The target is an Asp23 family, cell envelope-related protein from Actinomycetes, possibly a single domain of it.

Target sequence: MSTPDDHPADLVAHAVLAVPGVLDLHGGAPGEVATYLPGRRVRGVRLLEPGCEVHVVLDWTAPLGDTTDRIRAALRPIVDAPVHVFVEDVAVSEGQHP

Starting nanobody, numbered sequentially along the chain: QVQLQESGGGLVEAGGSLRLSCLGSGLTFSLLALGWFRQAPGKEREFVASISLRYGRINYADSVKGRFTISRDNAKNTVYLQMSSLKPEDTAVYYCAGRGISSPAVWGQGTQVTVSS

Predicted starting complex, target first:
Amino acid sequence: MSTPDDHPADLVAHAVLAVPGVLDLHGGAPGEVATYLPGRRVRGVRLLEPGCEVHVVLDWTAPLGDTTDRIRAALRPIVDAPVHVFVEDVAVSEGQHP
Amino acid sequence: QVQLQESGGGLVEAGGSLRLSCLGSGLTFSLLALGWFRQAPGKEREFVASISLRYGRINYADSVKGRFTISRDNAKNTVYLQMSSLKPEDTAVYYCAGRGISSPAVWGQGTQVTVSS
Repeated sequence: MSTPDDHPADLVAHAVLAVPGVLDLHGGAPGEVATYLPGRRVRGVRLLEPGCEVHVVLDWTAPLGDTTDRIRAALRPIVDAPVHVFVEDVAVSEGQHP
Repeated sequence: QVQLQESGGGLVEAGGSLRLSCLGSGLTFSLLALGWFRQAPGKEREFVASISLRYGRINYADSVKGRFTISRDNAKNTVYLQMSSLKPEDTAVYYCAGRGISSPAVWGQGTQVTVSS
């Protein structure tokens, strides 16, 4: 059950952000990656036919290869292959900004 | 193949300032971020500050916000940590570190900072 929105991009974003070691979604360099929706956007998610791209900020201390594998696994029930994971940046969770 | 070298540590009175430098050599653009960590005796290494090499995004540990500033000089391939309003609790070995996607973190040798009260 999804509220307020059931858009596939929202489901992807929520699943990605739930993976341990993922700190944020990131739009990348100029030409920002996002899914644009009425009155809003889902940053760092691009839906493909088939598959998707996700662009993430990962925890510096996490095992990065394992984290990207877990992202792909988390997205398997949501989108068809291929799932492209782009690590745009690394940060430390204790350095979180207000 | 990346090497990091810290400098600028020393003894300073509480309330004082120091500037640490981290000189990178080798293929430093293979890194996503550079940062500073510190380790006091008997404690675990803790994060201090970091800067994204692609996007310039800066992060600080809560314990140093407003007192420390990280910056970068691309022309000199150097990252700095300007430390102000130093407290005895800031006493530690300060390490420069770099993180890329496919390899373990790269660490410098460390530089001692001692803040006397």

All structures and binding effects here, however plausible, are computed rather than measured.

Q: The starting nanobody is the first parent sequence, the running best against which a trial is judged. What does Y55R+I58T+A105D do to it?

A: It is predicted to be strongly deleterious. In the parent, CDR2 residue Y55 lies against target H26, G28, A29 and E88 and hydrogen-bonds to E88. Binder I58 has no stable contact, and A105 in CDR3 grazes target W60. The variant cannot be placed reliably, perhaps because it loses the tyrosine or puts a charge beside W60.

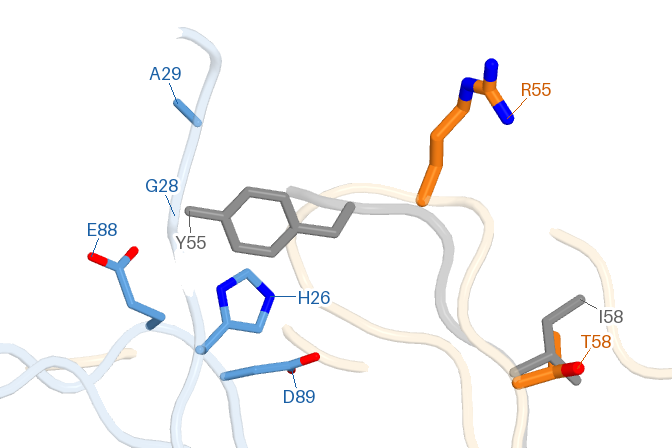
Y55R+I58T laid onto the parent's pose near target H26 and E88, with old side chains gray, new ones orange and target residues blue. These views use one predicted model apiece and draw its polar contacts as dashes; the text counts only contacts that most of the models share.

Q: How does S50V+Y55S fare?

A: This pair is expected to reduce affinity, and its binding mode is uncertain. Serine keeps a hydroxyl at binder position 55 but lacks the ring and reach that meet target H26 and E88. Valine also replaces CDR2's S50 at the edge of target W60, so either mutation could be responsible.

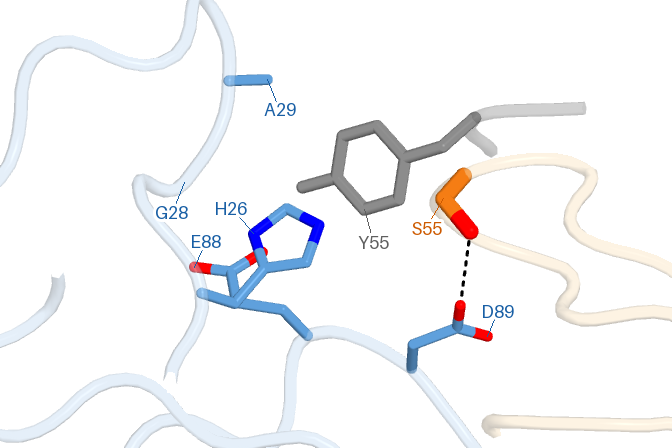
Y55S beside target H26, G28, A29 and E88.

Q: What happens with I58L+G98F+R99W?

A: The combination is predicted to be strongly deleterious, with no dependable placement. In CDR3, R99 hydrogen-bonds to the backbone of target W60 and rests against W60, L64 and V90. Tryptophan is unlikely to copy that long, flexible reach, and F98 adds bulk where glycine skims W60.

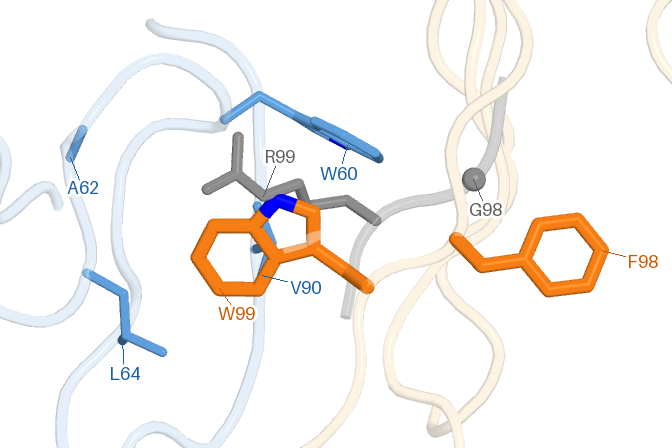
R99W and G98F near target W60, L64 and V90.

Q: What is the effect of L32P+S52Y+Y55D?

A: Affinity is expected to fall sharply, and the model finds no convincing pose. Each mutation replaces a contacting residue: CDR1's L32 meets target V90, S52 hydrogen-bonds to target D89, and Y55 bonds to target E88. Aspartate may be repelled by those acidic residues, while proline may distort CDR1.

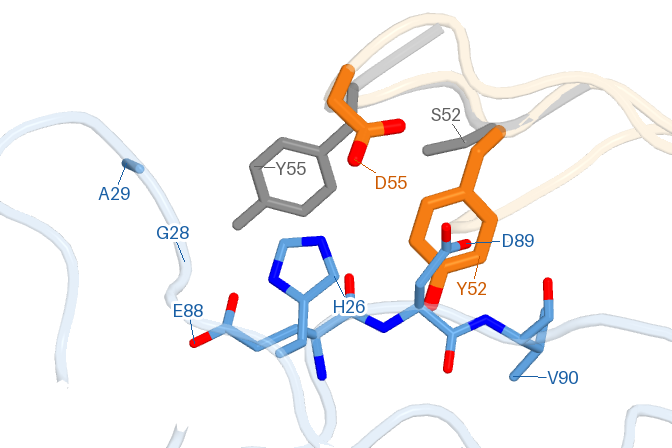
Y55D and S52Y laid onto the parent's pose near target E88, D89 and V90.

Q: Next comes G35M+S50W+Y55H. What follows?

A: These mutations are predicted to be deleterious and leave the pose unresolved. Binder G35 and S50 lightly touch target W60, so larger side chains may crowd it. Histidine retains a ring at position 55 but has less reach than tyrosine toward target E88.

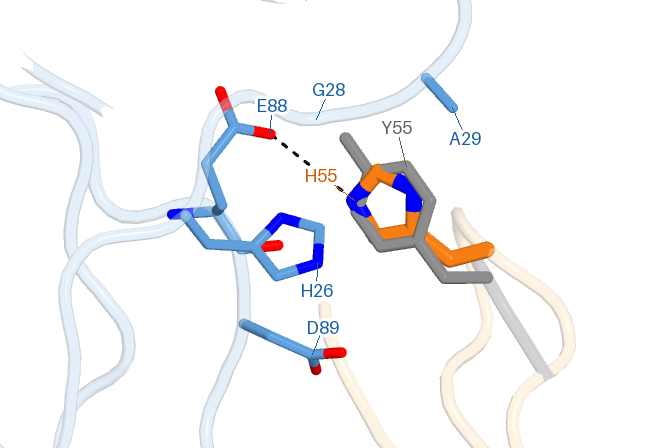
Y55H beside target H26, A29 and E88.

Q: How does L32Q+L34Y+I101L compare with the parent sequence?

A: It is expected to reduce affinity, with no trustworthy complex to inspect. Glutamine makes the binder's contact with target V90 polar, tyrosine enlarges a CDR1 residue that grazes target W60, and leucine reshapes the CDR3 contact with target L64 and V87. Their effects cannot be separated.

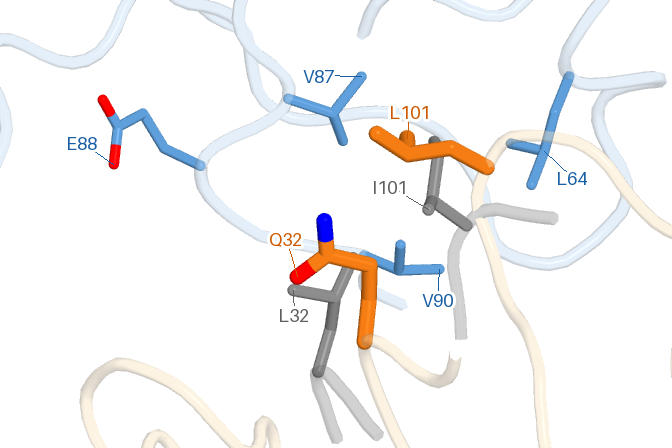
L32Q and I101L near target L64, V87 and V90.

Q: What does L34M+A105T do?

A: The pair is predicted to be beneficial and becomes the parent sequence. Binder M34 only brushes target W60, as leucine did. T105, however, turns alanine's faint contact into packing and a hydrogen bond with W60. Threonine offers both a methyl and a hydroxyl, making it the likelier contributor, though it is not tested alone.

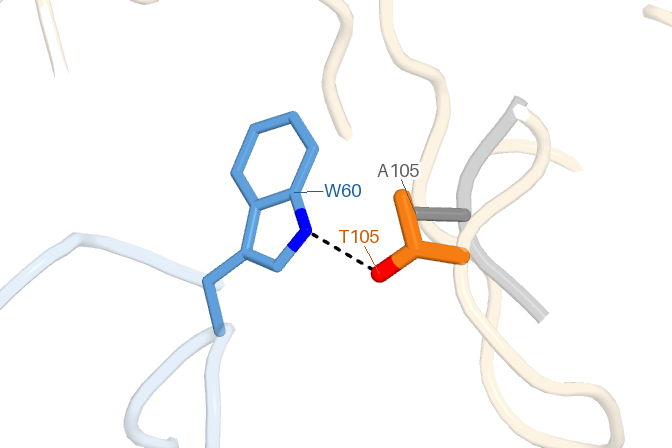
A105T beside target W60.

Q: With L34M+A105T in place, what comes of N59S+A97T?

A: A reduction in affinity is expected. CDR2 position 59 loses its light touch on target A91. In CDR3, T97 meets target W60 as alanine did, but binder T105 loses its packing and hydrogen bond there. The branched side chain at 97 may disturb how W60 sits.

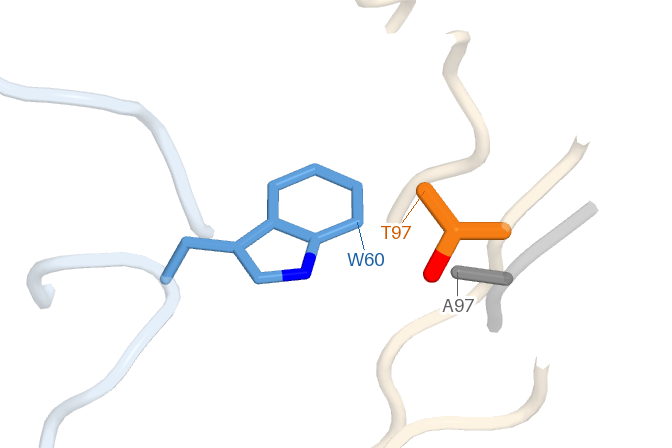
A97T beside target W60.

Q: What about Y55F+N59V+I101F?

A: This trial is predicted to be deleterious. Binder F55 still lies against target H26, G28 and E88, but loses the parent's hydrogen bonds to E88 and the A29 backbone. V59 only skims target A91 and V92, while F101 expands a faint contact into packing with target L64, G65, T68 and V87. The lost hydroxyl may outweigh that added surface.

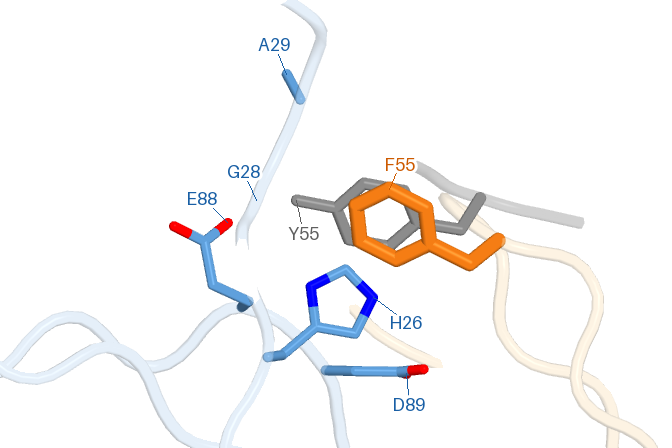
Y55F beside target H26, G28, A29 and E88.

Q: How does L53S+N59V+I101F fare?

A: It is expected to enhance affinity, and all three mutations enter the parent sequence. CDR2's L53 had no stable contact, whereas S53 hydrogen-bonds to target D89 and V90 through side chain and backbone. V59 now meets target V92, E94 and H97, and F101 meets target L58, L64, T68 and V87. Framework F47 gains target H97 and P98, although binder L32 and R99 leave target V90. Since the previous trial shares N59V+I101F, the difference lies in adding S53, keeping Y55, or both.

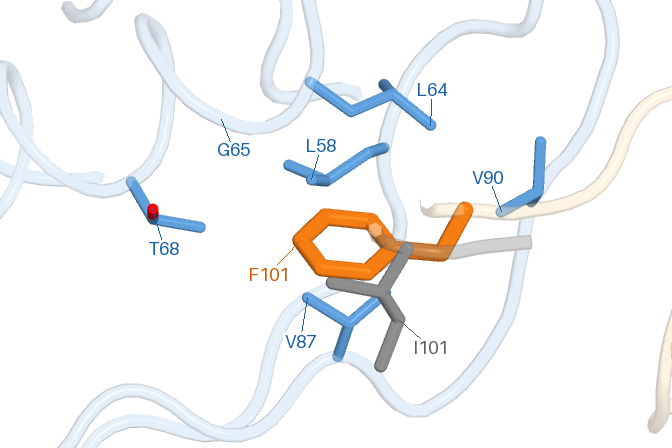
I101F among target L58, L64, T68 and V87.

Q: From this parent sequence, what does I58G+F101L do?

A: The prediction is strongly deleterious. Binder L101 keeps target L58, L64 and V87, trading T68 for V90, and position 58 loses only a marginal touch on target E94. Elsewhere, binder R57 loses a salt bridge to target D24, F47 leaves target P98, and binder D62 approaches the similarly charged target E94. Glycine may loosen CDR2 enough to cause such shifts.

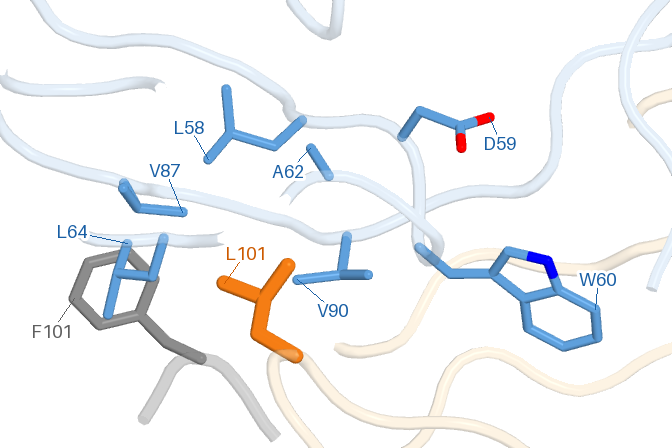
F101L among target L58, L64, V87 and V90.

Q: What is the outcome of M34F+G98S+F101P?

A: The set is predicted to be beneficial and is carried into the parent sequence. Binder F34 and S98 only graze target W60, like their predecessors, and P101 retains just target V87, so the mutated residues' contacts do not explain the gain. Binder Y55 now hydrogen-bonds to target D24 and packs against D24 and V57, while S53 loses some hydrogen bonds and framework F37 leaves target W60. Proline may stiffen CDR3 and help reseat the nanobody.

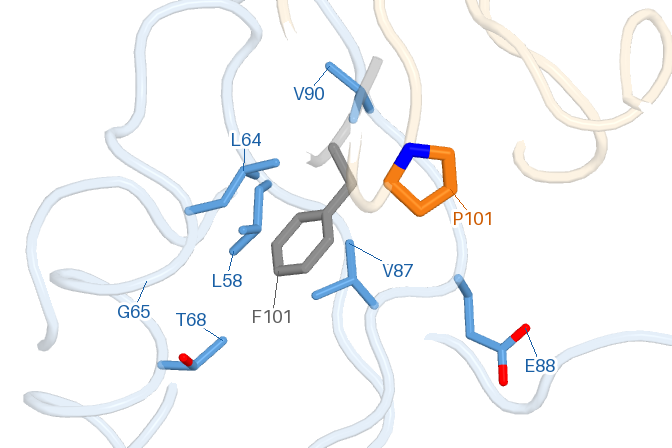
F101P near target L64, V87 and V90.

Q: With these mutations included, how does Y55R+R57S+S102L perform?

A: It is expected to reduce affinity. Binder R55 forms a salt bridge with target D24 and keeps target H26 and V57, but lacks tyrosine's packing on target D89 and A91. Binder S57 gives up arginine's packing on A91 and its hydrogen bond to the target V92 backbone. L102 in CDR3 skims target L64, as serine did. The salt bridge apparently cannot offset the losses.

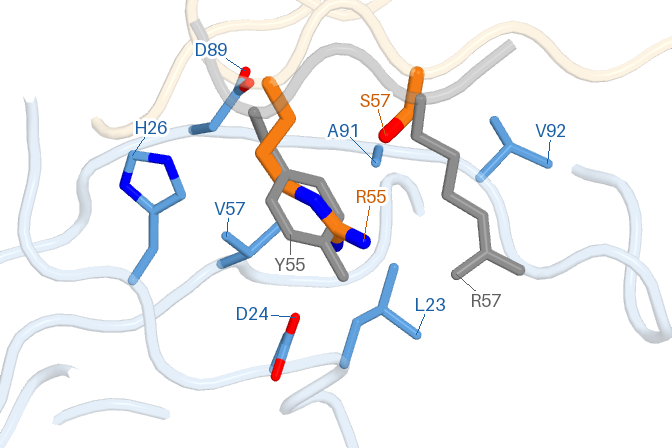
Y55R and R57S near target D24, H26, A91 and V92.

Q: What does Y55R+T105A do?

A: A large drop in affinity is predicted, and the pose becomes unreliable. Alanine cannot make binder T105's hydrogen bond to target W60, and arginine replaces the ring that spans target D24 to A91. R55 retains a pose in the previous trial, which suggests a role for T105, though positions 57 and 102 also differ.

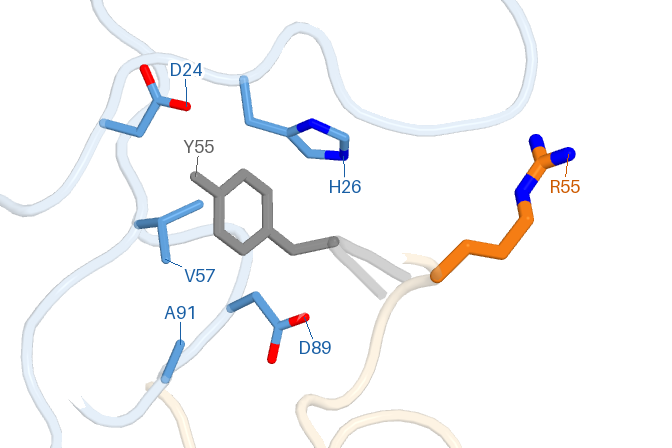
Y55R laid onto the parent's pose near target D24, H26 and D89.

Q: What follows from Y55F+R57I?

A: This pair is predicted to be strongly deleterious. Without a hydroxyl, binder F55 loses the bond to target D24 and shifts toward target G28, A29 and E88. Binder I57 packs on target V57 and A91 but cannot hydrogen-bond to the V92 backbone. Binder A33, F47 and V59 also lose contacts, suggesting that the polar groups help position the wider interface.

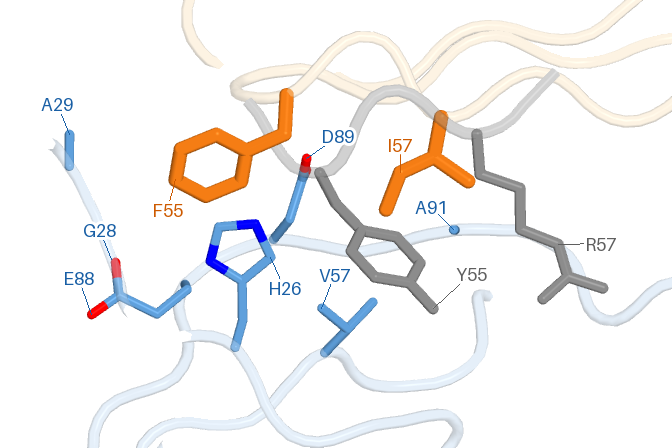
Y55F and R57I near target H26, V57, E88 and A91.

Q: How does F34L+Y55R+V59N fare?

A: It is expected to reduce affinity greatly, leaving no credible pose. Binder positions 34 and 59 revert to their starting residues, changing a light contact with target W60 and replacing the valine that meets target V92 and E94. Losing that nonpolar contact together with Y55 may destabilize CDR2's fit.

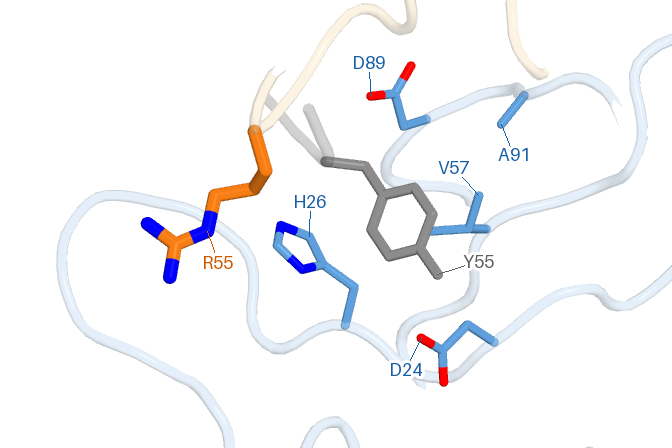
Y55R laid onto the parent's pose near target D24, V57 and A91.

Q: What is the effect of S53R+Y55V?

A: These mutations are predicted to be strongly deleterious. Binder R53 keeps the backbone bond to target D89, packs against it and bonds to the target E88 backbone, while binder R57 gains a salt bridge to target D24. V55, however, makes no lasting contact. Valine is probably too short to fill tyrosine's place, and the new polar contacts do not appear to compensate.

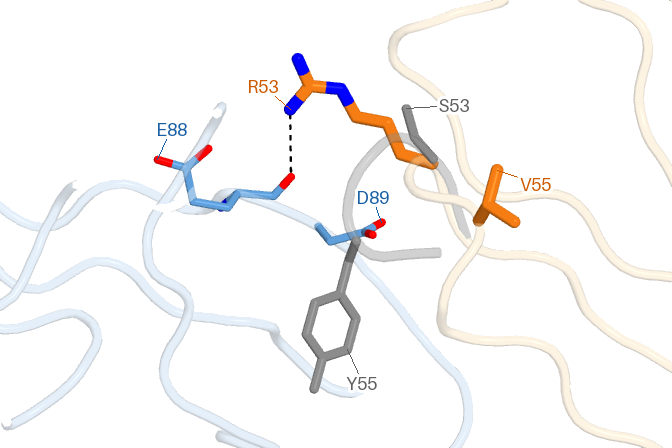
Y55V and S53R near target E88 and D89, with the parent laid onto the variant's pose.

The best design overall carries L34F+L53S+N59V+G98S+I101P+A105T. It is predicted to bind far better than the starting nanobody, with a confidently modelled interface.

Final sequence: QVQLQESGGGLVEAGGSLRLSCLGSGLTFSLLAFGWFRQAPGKEREFVASISSRYGRIVYADSVKGRFTISRDNAKNTVYLQMSSLKPEDTAVYYCASRGPSSPTVWGQGTQVTVSS

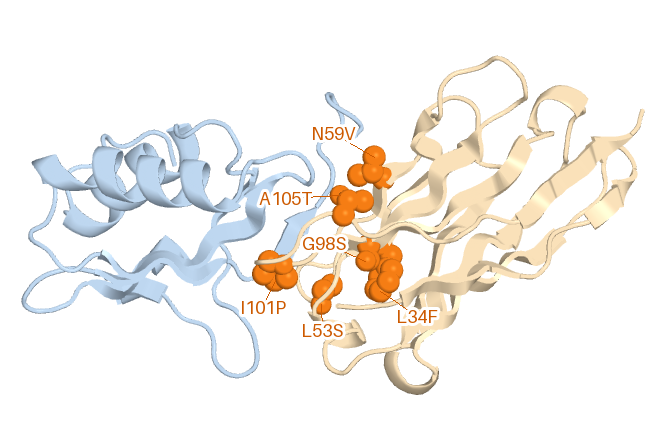
The final complex, with the target pale blue, the binder pale orange and side chains that differ from the start as orange spheres.

The predictions favor a binder that holds two regions of this target. At the acidic edge formed by target D24, E88 and D89, they favor tyrosine at binder position 55, offering both a ring and a hydroxyl. Every trial replacing it fares worse, though always alongside other mutations. Nearby, small S53 bonds through its backbone to D89, R54 pairs with E88, and R57 reaches the target V92 backbone. Nonpolar binder residues V59 and F47 cover V92 and the following loop.

Around target W60, the predictions favor small binder residues at 33 and 97, a long hydrogen-bond donor at R99, and threonine at 105. Compact P101 suffices against target V87, so more contact there is not necessarily better. They argue against combinations that add bulk at binder positions 35, 50 or 97 to 99, place aspartate at 55 or 105, introduce glycine at 58, or trade Y55 for a new salt bridge.